Engineer: The target is a STAS/SEC14 domain-containing protein from unclassified Deltaproteobacteria, possibly just one domain of it.
Target sequence: MAIIAVNESHAPIITAVFTGPPSDDDVKRYLARSTNYLAMQLPYALIISGTKIDTLSATQRRLFADWVRDHKAALERLCAGQAYIMPSVLQRMILRSVLMLQTVPVPNKVFSTTVEAWPWLVERLDTCGILIDAALREPREI
Starting minibinder, 64 residues: SFKEQIKAIKKALEIAKKIDDPEVKKDLKEQEKKLEEYEKTGKKDKNFKEVATYIYLAADVPEN

Modelled complex:
Amino acid sequence: MAIIAVNESHAPIITAVFTGPPSDDDVKRYLARSTNYLAMQLPYALIISGTKIDTLSATQRRLFADWVRDHKAALERLCAGQAYIMPSVLQRMILRSVLMLQTVPVPNKVFSTTVEAWPWLVERLDTCGILIDAALREPREI
Amino acid sequence: SFKEQIKAIKKALEIAKKIDDPEVKKDLKEQEKKLEEYEKTGKKDKNFKEVATYIYLAADVPEN
Repeated sequence: MAIIAVNESHAPIITAVFTGPPSDDDVKRYLARSTNYLAMQLPYALIISGTKIDTLSATQRRLFADWVRDHKAALERLCAGQAYIMPSVLQRMILRSVLMLQTVPVPNKVFSTTVEAWPWLVERLDTCGILIDAALREPREI
Repeated sequence: SFKEQIKAIKKALEIAKKIDDPEVKKDLKEQEKKLEEYEKTGKKDKNFKEVATYIYLAADVPEN
């Protein structure tokens, strides 16, 4: 079972689920996979679920921040929005600790549940003119 | 020791209070209240680690 589980099968909605504390290598592999996805030049929207996240090290937070900085133009071009599922105060501070180092250059919003986040992402995709199958307009379990 | 842990967390709290964000300021007040109770009673509960982690993240300093 992956510590950072990415699901692309619901494209253009991509999900990443963080479970427990990742190693530095887990983070680097996730970021490399993310780079490869951007290279495909496909518009998308992202859900990052932190409902089971453990804390991130200072090194890991900088890895995420540096990656965003290094890919700002591609993110602005391809990502319609990023939803974060962070129901607890600590989970939201973990997220904020990364965003304080580097803001995300696309619409992004924090939610307590996937059910709340899903319609927001569909609206982002619609606003950006990105086609989505009718079946994917309803929330899916991630 | 527990007293040394509280002292370290309080140093991080003073750094964290410099954050110019109303939501963080509100959450920090809640963590500070819990920290003061731990200091007063000399006892921690199941939430102590989360309180410490929150404050260290907000201050951007390493946790021991």
What is the site like?

Analyst: It centres on a greasy helical stretch of the target, with Val89, Leu90, Met93 and Ile94, and Arg96 alongside. The binder covers it mainly with its second and third helices. All structures here are predicted, and changes in binding are a computational model's judgement of them, not measurements.

Engineer: Binder Asp21, in a loop, lies against target Arg96 and forms a salt bridge with it. Could D21E give the binder a tighter hold?

Analyst: Yes, a tighter hold is predicted, and this variant becomes the baseline. Glu21 keeps the salt bridge but loses the packing. Its extra carbon may let the charges pair more comfortably, though the contacts don't settle that.

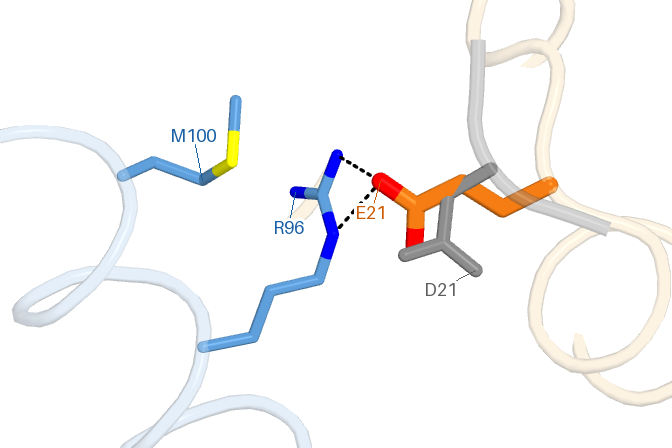
D21E near target Arg96 and Met100, with the old side chain gray, the new one orange and target residues blue. The close-ups each come from a single predicted structure, whose polar contacts are dashed; some don't hold up in repeat predictions, and the text doesn't count them.

Engineer: Binder Glu50, in the third helix, rests on target Leu90. Say whether E50N raises binding.

Analyst: It doesn't; it lowers predicted binding sharply, and no reliable pose emerges. Asparagine is shorter, uncharged and a poorer helix former, so it may unsettle this part of the binder.

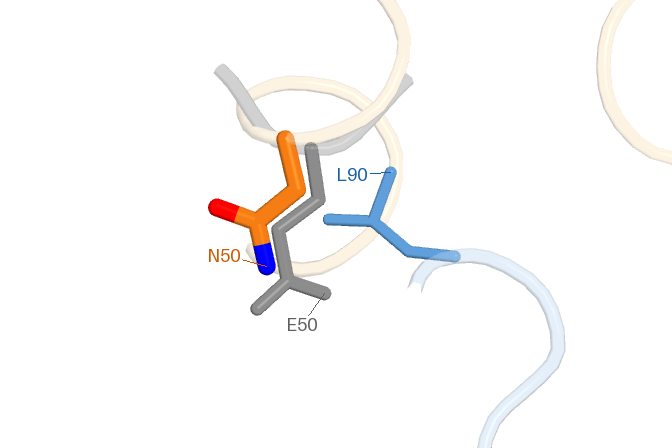
E50N near target Leu90, overlaid on the earlier pose.

Engineer: Binder Leu57, on the same helix, touches target Met93 and Ile94. Does L57Q favour binding or disfavour it?

Analyst: Disfavours it heavily in the prediction, leaving the binder's placement uncertain. A polar amide probably gives up water here without finding good partners among those greasy side chains.

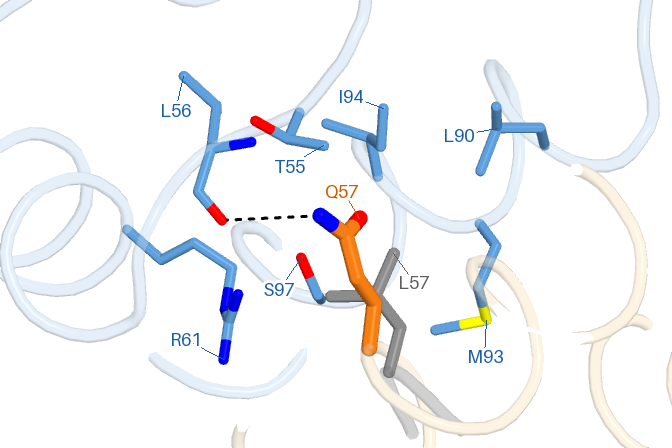
L57Q among target residues including Met93 and Ile94.

Engineer: Could L57D, replacing that same leucine against target Met93 and Ile94, tighten the hold?

Analyst: No, the modelled hold is far looser, again without a dependable pose. Aspartate is close to leucine in shape, but burying its charge on a nonpolar surface is likely to be costly.

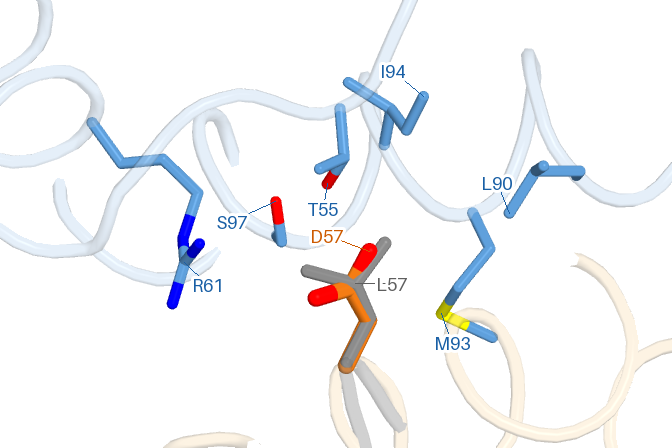
L57D near target Met93 and Ile94, overlaid on the earlier pose.

Engineer: The baseline still has Leu57 on target Met93 and Ile94. Say whether L57F raises binding.

Analyst: It does, by a large predicted margin, and it is carried forward. Phe57 keeps both partners and adds target Arg61, Leu90 and Ser97, so the broad ring seems to fill space that leucine leaves empty. Elsewhere, binder Ile19 and Glu21 reach target Met100, and binder Val61 meets target Met93. The gain comes even though Glu21 loses its salt bridge and binder Glu50 and Tyr54 leave target Leu90.

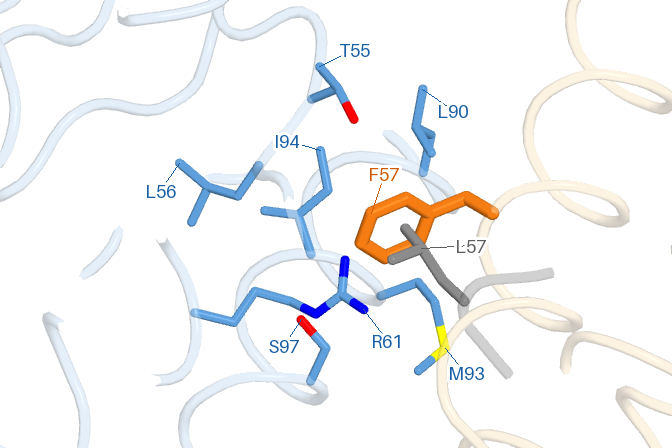
L57F among target residues including Arg61, Leu90, Met93, Ile94 and Ser97.

Engineer: Binder Val24, in the second helix, contacts target Met93. Does V24I favour binding or disfavour it?

Analyst: Disfavours it, by the model's estimate, so valine stays. Ile24 touches both Met93 and Arg96 of the target. The contacts don't explain the drop, but they show that gaining a neighbour need not improve the fit.

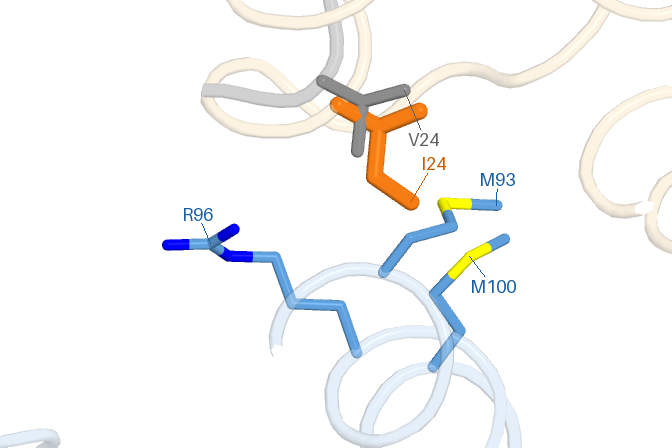
V24I beside target Met93, Arg96 and Met100.

Engineer: Binder Ile9, in the first helix, has no lasting contact with the target. Could I9L give a tighter hold?

Analyst: No, the predicted hold stays similar, and the edit is dropped. Leu9 makes no steady contact either, and exchanging similar hydrophobic residues away from the interface presumably changes little.

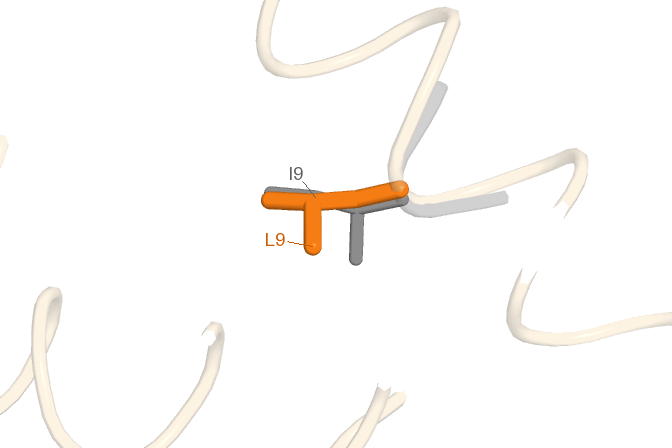
I9L, with no target residue close enough to draw.

Engineer: Binder Pro62, at the end of the third helix, also has no steady target contact. Say whether P62A raises binding.

Analyst: It does in the prediction, giving a new baseline. Ala62 doesn't engage the target itself, but binder Glu50 and Tyr54 return to target Leu90, while binder Phe57 trades Leu90 for target Thr55. Alanine restores the backbone hydrogen-bond donor that proline lacks, which may let the helix end settle better.

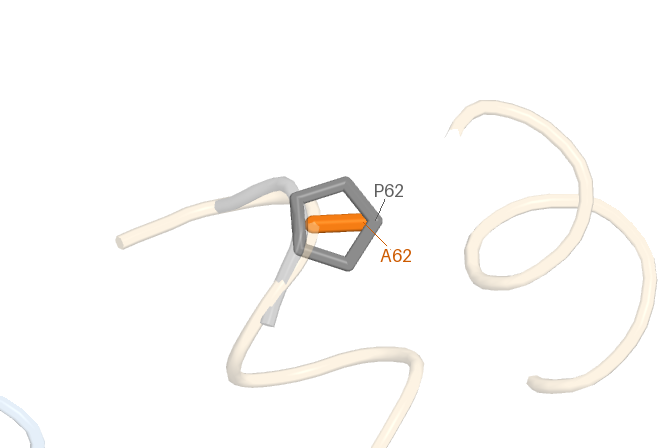
P62A, with no target residue near enough to show.

Engineer: Binder Glu23, in the second helix, only grazes target Arg96. Does E23H favour binding or disfavour it?

Analyst: Strongly disfavours it, as computed. His23 hydrogen-bonds to the backbone of target Leu99 and lies on target Thr103, but the whole pose shifts. Binder Val24 moves from target Met93 and Arg96 to Met100, which binder Glu21 loses, and binder Glu50 and Thr53 pick up target Val89. The new contacts apparently don't make up for the old arrangement.

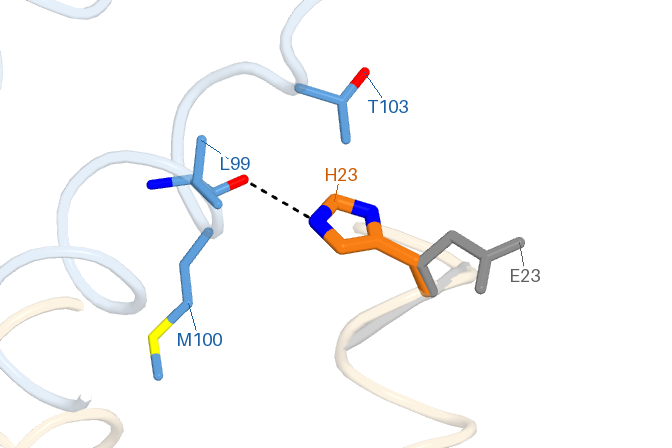
E23H near target Leu99, Met100 and Thr103, with the old binder overlaid on the new pose.

Engineer: Binder Phe57 now touches target Thr55, Arg61, Met93, Ile94 and Ser97. Could F57M tighten the hold?

Analyst: No, a much looser hold is expected. Met57 keeps target Thr55, Met93 and Ile94 but misses Arg61 and Ser97. Being hydrophobic seems insufficient here, since a slim, flexible chain covers less than a rigid ring.

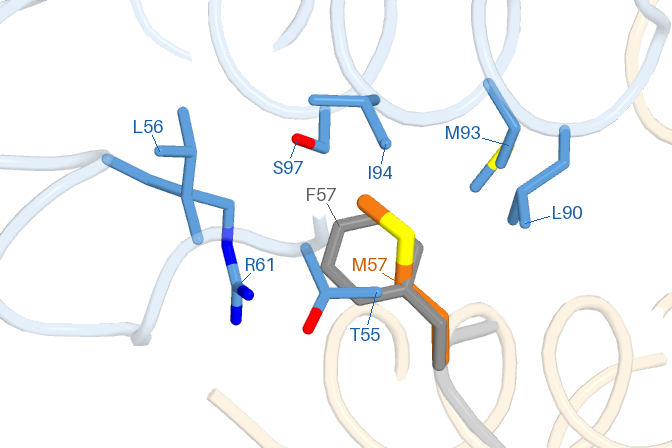
F57M among target residues including Thr55, Arg61, Met93, Ile94 and Ser97.

Engineer: Binder Thr53, in the third helix, sits against target Leu90. Say whether T53K raises binding.

Analyst: It doesn't; predicted binding is flat, and threonine stays. Lys53 still touches Leu90 and adds a salt bridge to target Asp54. Such a pair may gain little, because both charges are already well served by water.

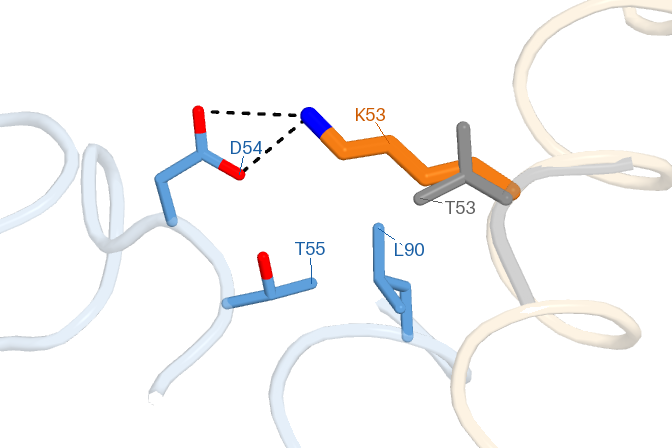
T53K beside target Asp54, Thr55 and Leu90.

Engineer: Binder Phe57 spans target Thr55, Arg61, Met93, Ile94 and Ser97. Does F57D favour binding or disfavour it?

Analyst: Disfavours it severely in the model, which finds no trustworthy pose. Even with target Arg61 nearby, a short acid probably can't offset losing the ring and putting a charge against hydrophobic residues.

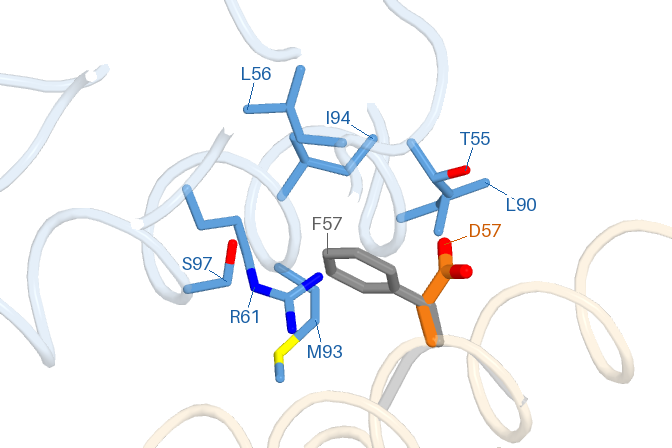
F57D near target Arg61, Met93 and Ile94, overlaid on the earlier pose.

Engineer: Binder Glu21 now leans on target Met100. Could E21G give a tighter hold?

Analyst: No, the computed hold is looser. Gly21 has no steady contact, and binder Tyr54 loses target Leu90. Removing the side chain likely costs packing and may make the loop floppier, so glutamate seems useful even without its salt bridge.

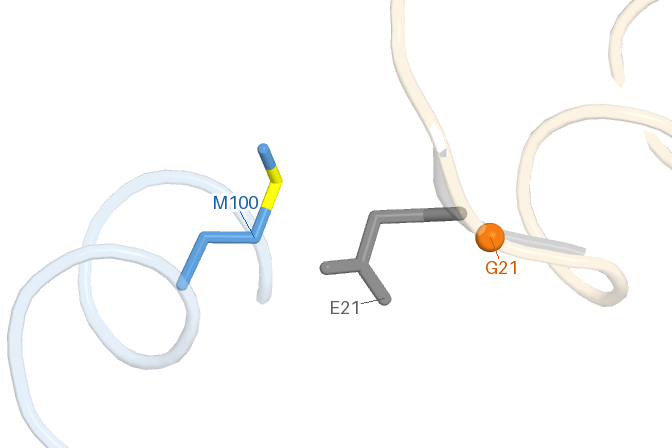
E21G beside target Met100.

Engineer: Back to binder Thr53, which touches target Leu90. Say whether T53I raises binding.

Analyst: It doesn't; modelled binding is level, and the baseline stands. Ile53 meets the same Leu90 and nothing more, so the added hydrophobic bulk appears to have no hollow to fill.

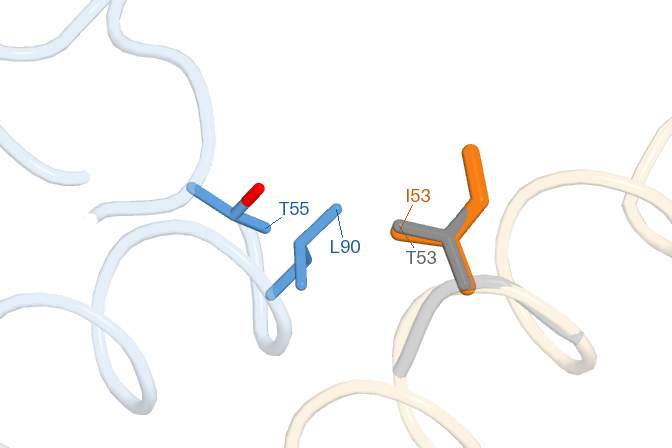
T53I beside target Thr55 and Leu90.

Engineer: In the present baseline, with Ala62, binder Val24 contacts target Met93 and Arg96. Does V24I favour binding or disfavour it here?

Analyst: Neither, it seems from the prediction, and valine is retained. Ile24 has the same two partners. This edit scores as a loss with binder Pro62 in place, so its effect may depend on small differences in seating, but it helps in neither setting.

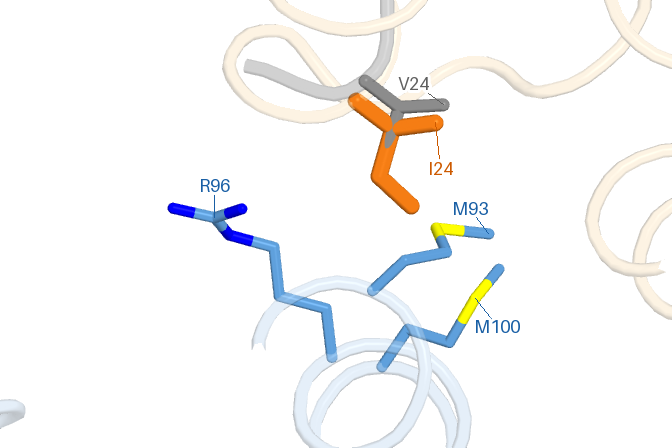
V24I with target Met93, Arg96 and Met100.

Engineer: Binder Asn64, in the terminal loop, touches target Ala58 and makes a backbone hydrogen bond to target Arg62. Could N64H tighten the hold?

Analyst: No, the expected hold is much the same, so asparagine remains. His64 keeps the Ala58 contact but not the hydrogen bond, while binder Glu50 gains one to target Ser88. Those changes may cancel, or the chain end may simply matter little.

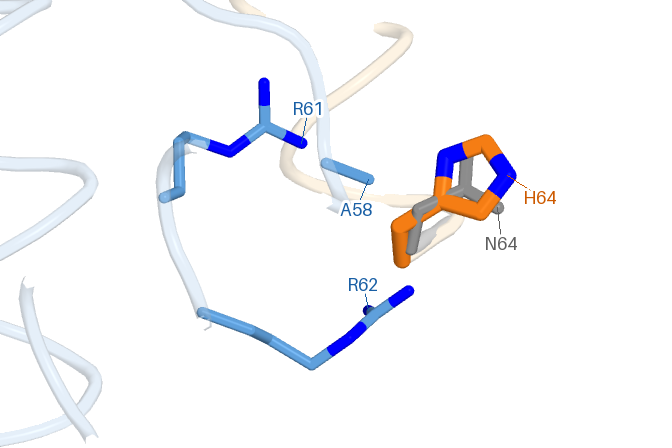
N64H near target Ala58, Arg61 and Arg62.

Engineer: Binder Glu50 lies against target Leu90 in this baseline. Say whether E50P raises binding.

Analyst: It doesn't; predicted binding falls steeply, with no convincing pose. Proline tends to break a helix, and this helix carries much of the interface. Since asparagine also fares badly, and the L57F variant improves without this Leu90 contact, helix support is a plausible common explanation.

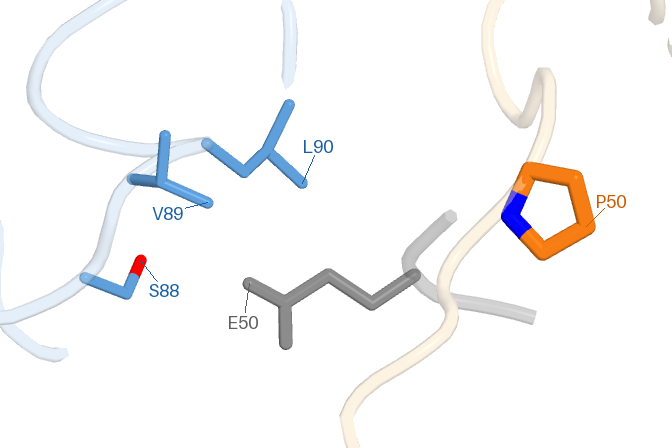
E50P near target Ser88, Val89 and Leu90, overlaid on the earlier pose.

Engineer: Binder Val61, in the third helix, nestles against target Arg61, Met93 and Ser97. Does V61S favour binding or disfavour it?

Analyst: Disfavours it in the prediction. Ser61 only brushes those residues and target Met100. Binder Glu50 and Tyr54 lose target Leu90, binder Phe57 moves from target Thr55 to Leu90, and binder Ala58 gains target Met93. The smaller, polar side chain probably leaves a gap that lets the helix reseat.

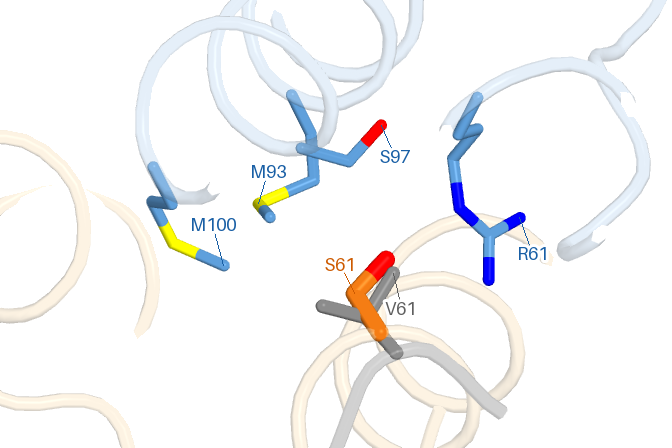
V61S among target Arg61, Met93, Ser97 and Met100.

Engineer: Binder Thr53 still rests on target Leu90. Could T53V give a tighter hold?

Analyst: No, the modelled hold stays similar, and the edit isn't kept. Val53 has nearly the same shape and the same partner, suggesting that threonine's hydroxyl neither helps nor hinders much.

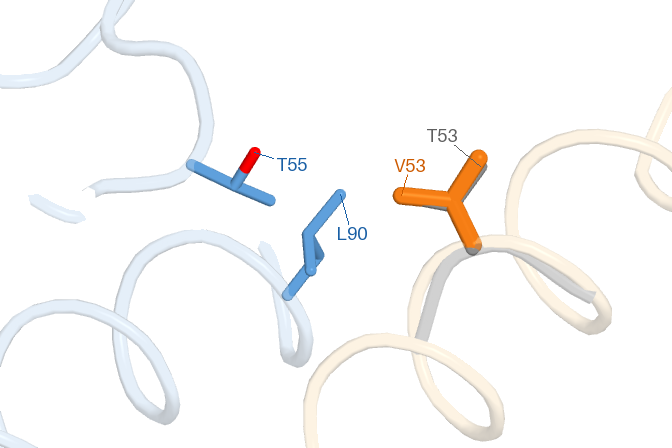
T53V beside target Thr55 and Leu90.

Engineer: Which design comes out best overall?

Analyst: The one with D21E/L57F/P62A. It is predicted to bind far better than the start, and its interface is modelled with confidence.
Final sequence: SFKEQIKAIKKALEIAKKIDEPEVKKDLKEQEKKLEEYEKTGKKDKNFKEVATYIYFAADVAEN

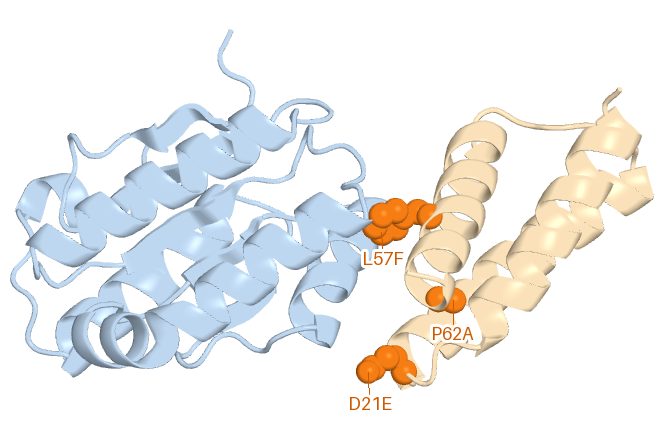
The final complex, with the target pale blue, the binder pale orange and side chains that differ from the start as orange spheres.

Engineer: So what does this target want from a binder?

Analyst: The predictions favour close nonpolar packing around target Met93. Binder position 57 does best with a broad aromatic ring, reaching target Thr55, Arg61, Met93, Ile94 and Ser97. Binder Val61 supplies compact hydrophobic packing beside it, Val24 needs no extra bulk, and Tyr54 covers target Val89, Leu90 and Met93.

Around that core, binder Ile19 and Glu21 meet target Met100, binder Asp27 touches target Val89, and binder Asp60 forms a salt bridge with target Arg61, though of these only position 21 is tested. It prefers glutamate among the residues tried. Helix-friendly residues are favoured at binder positions 50 and 62, while position 53 tolerates threonine, lysine, isoleucine or valine.

The predictions argue against polar, charged or slimmer side chains at binder position 57, serine at 61, glycine at 21, histidine at 23, and asparagine or proline at 50. An added salt bridge or hydrogen bond at the rim brings no predicted gain in these variants, whereas filling the hydrophobic centre brings the largest.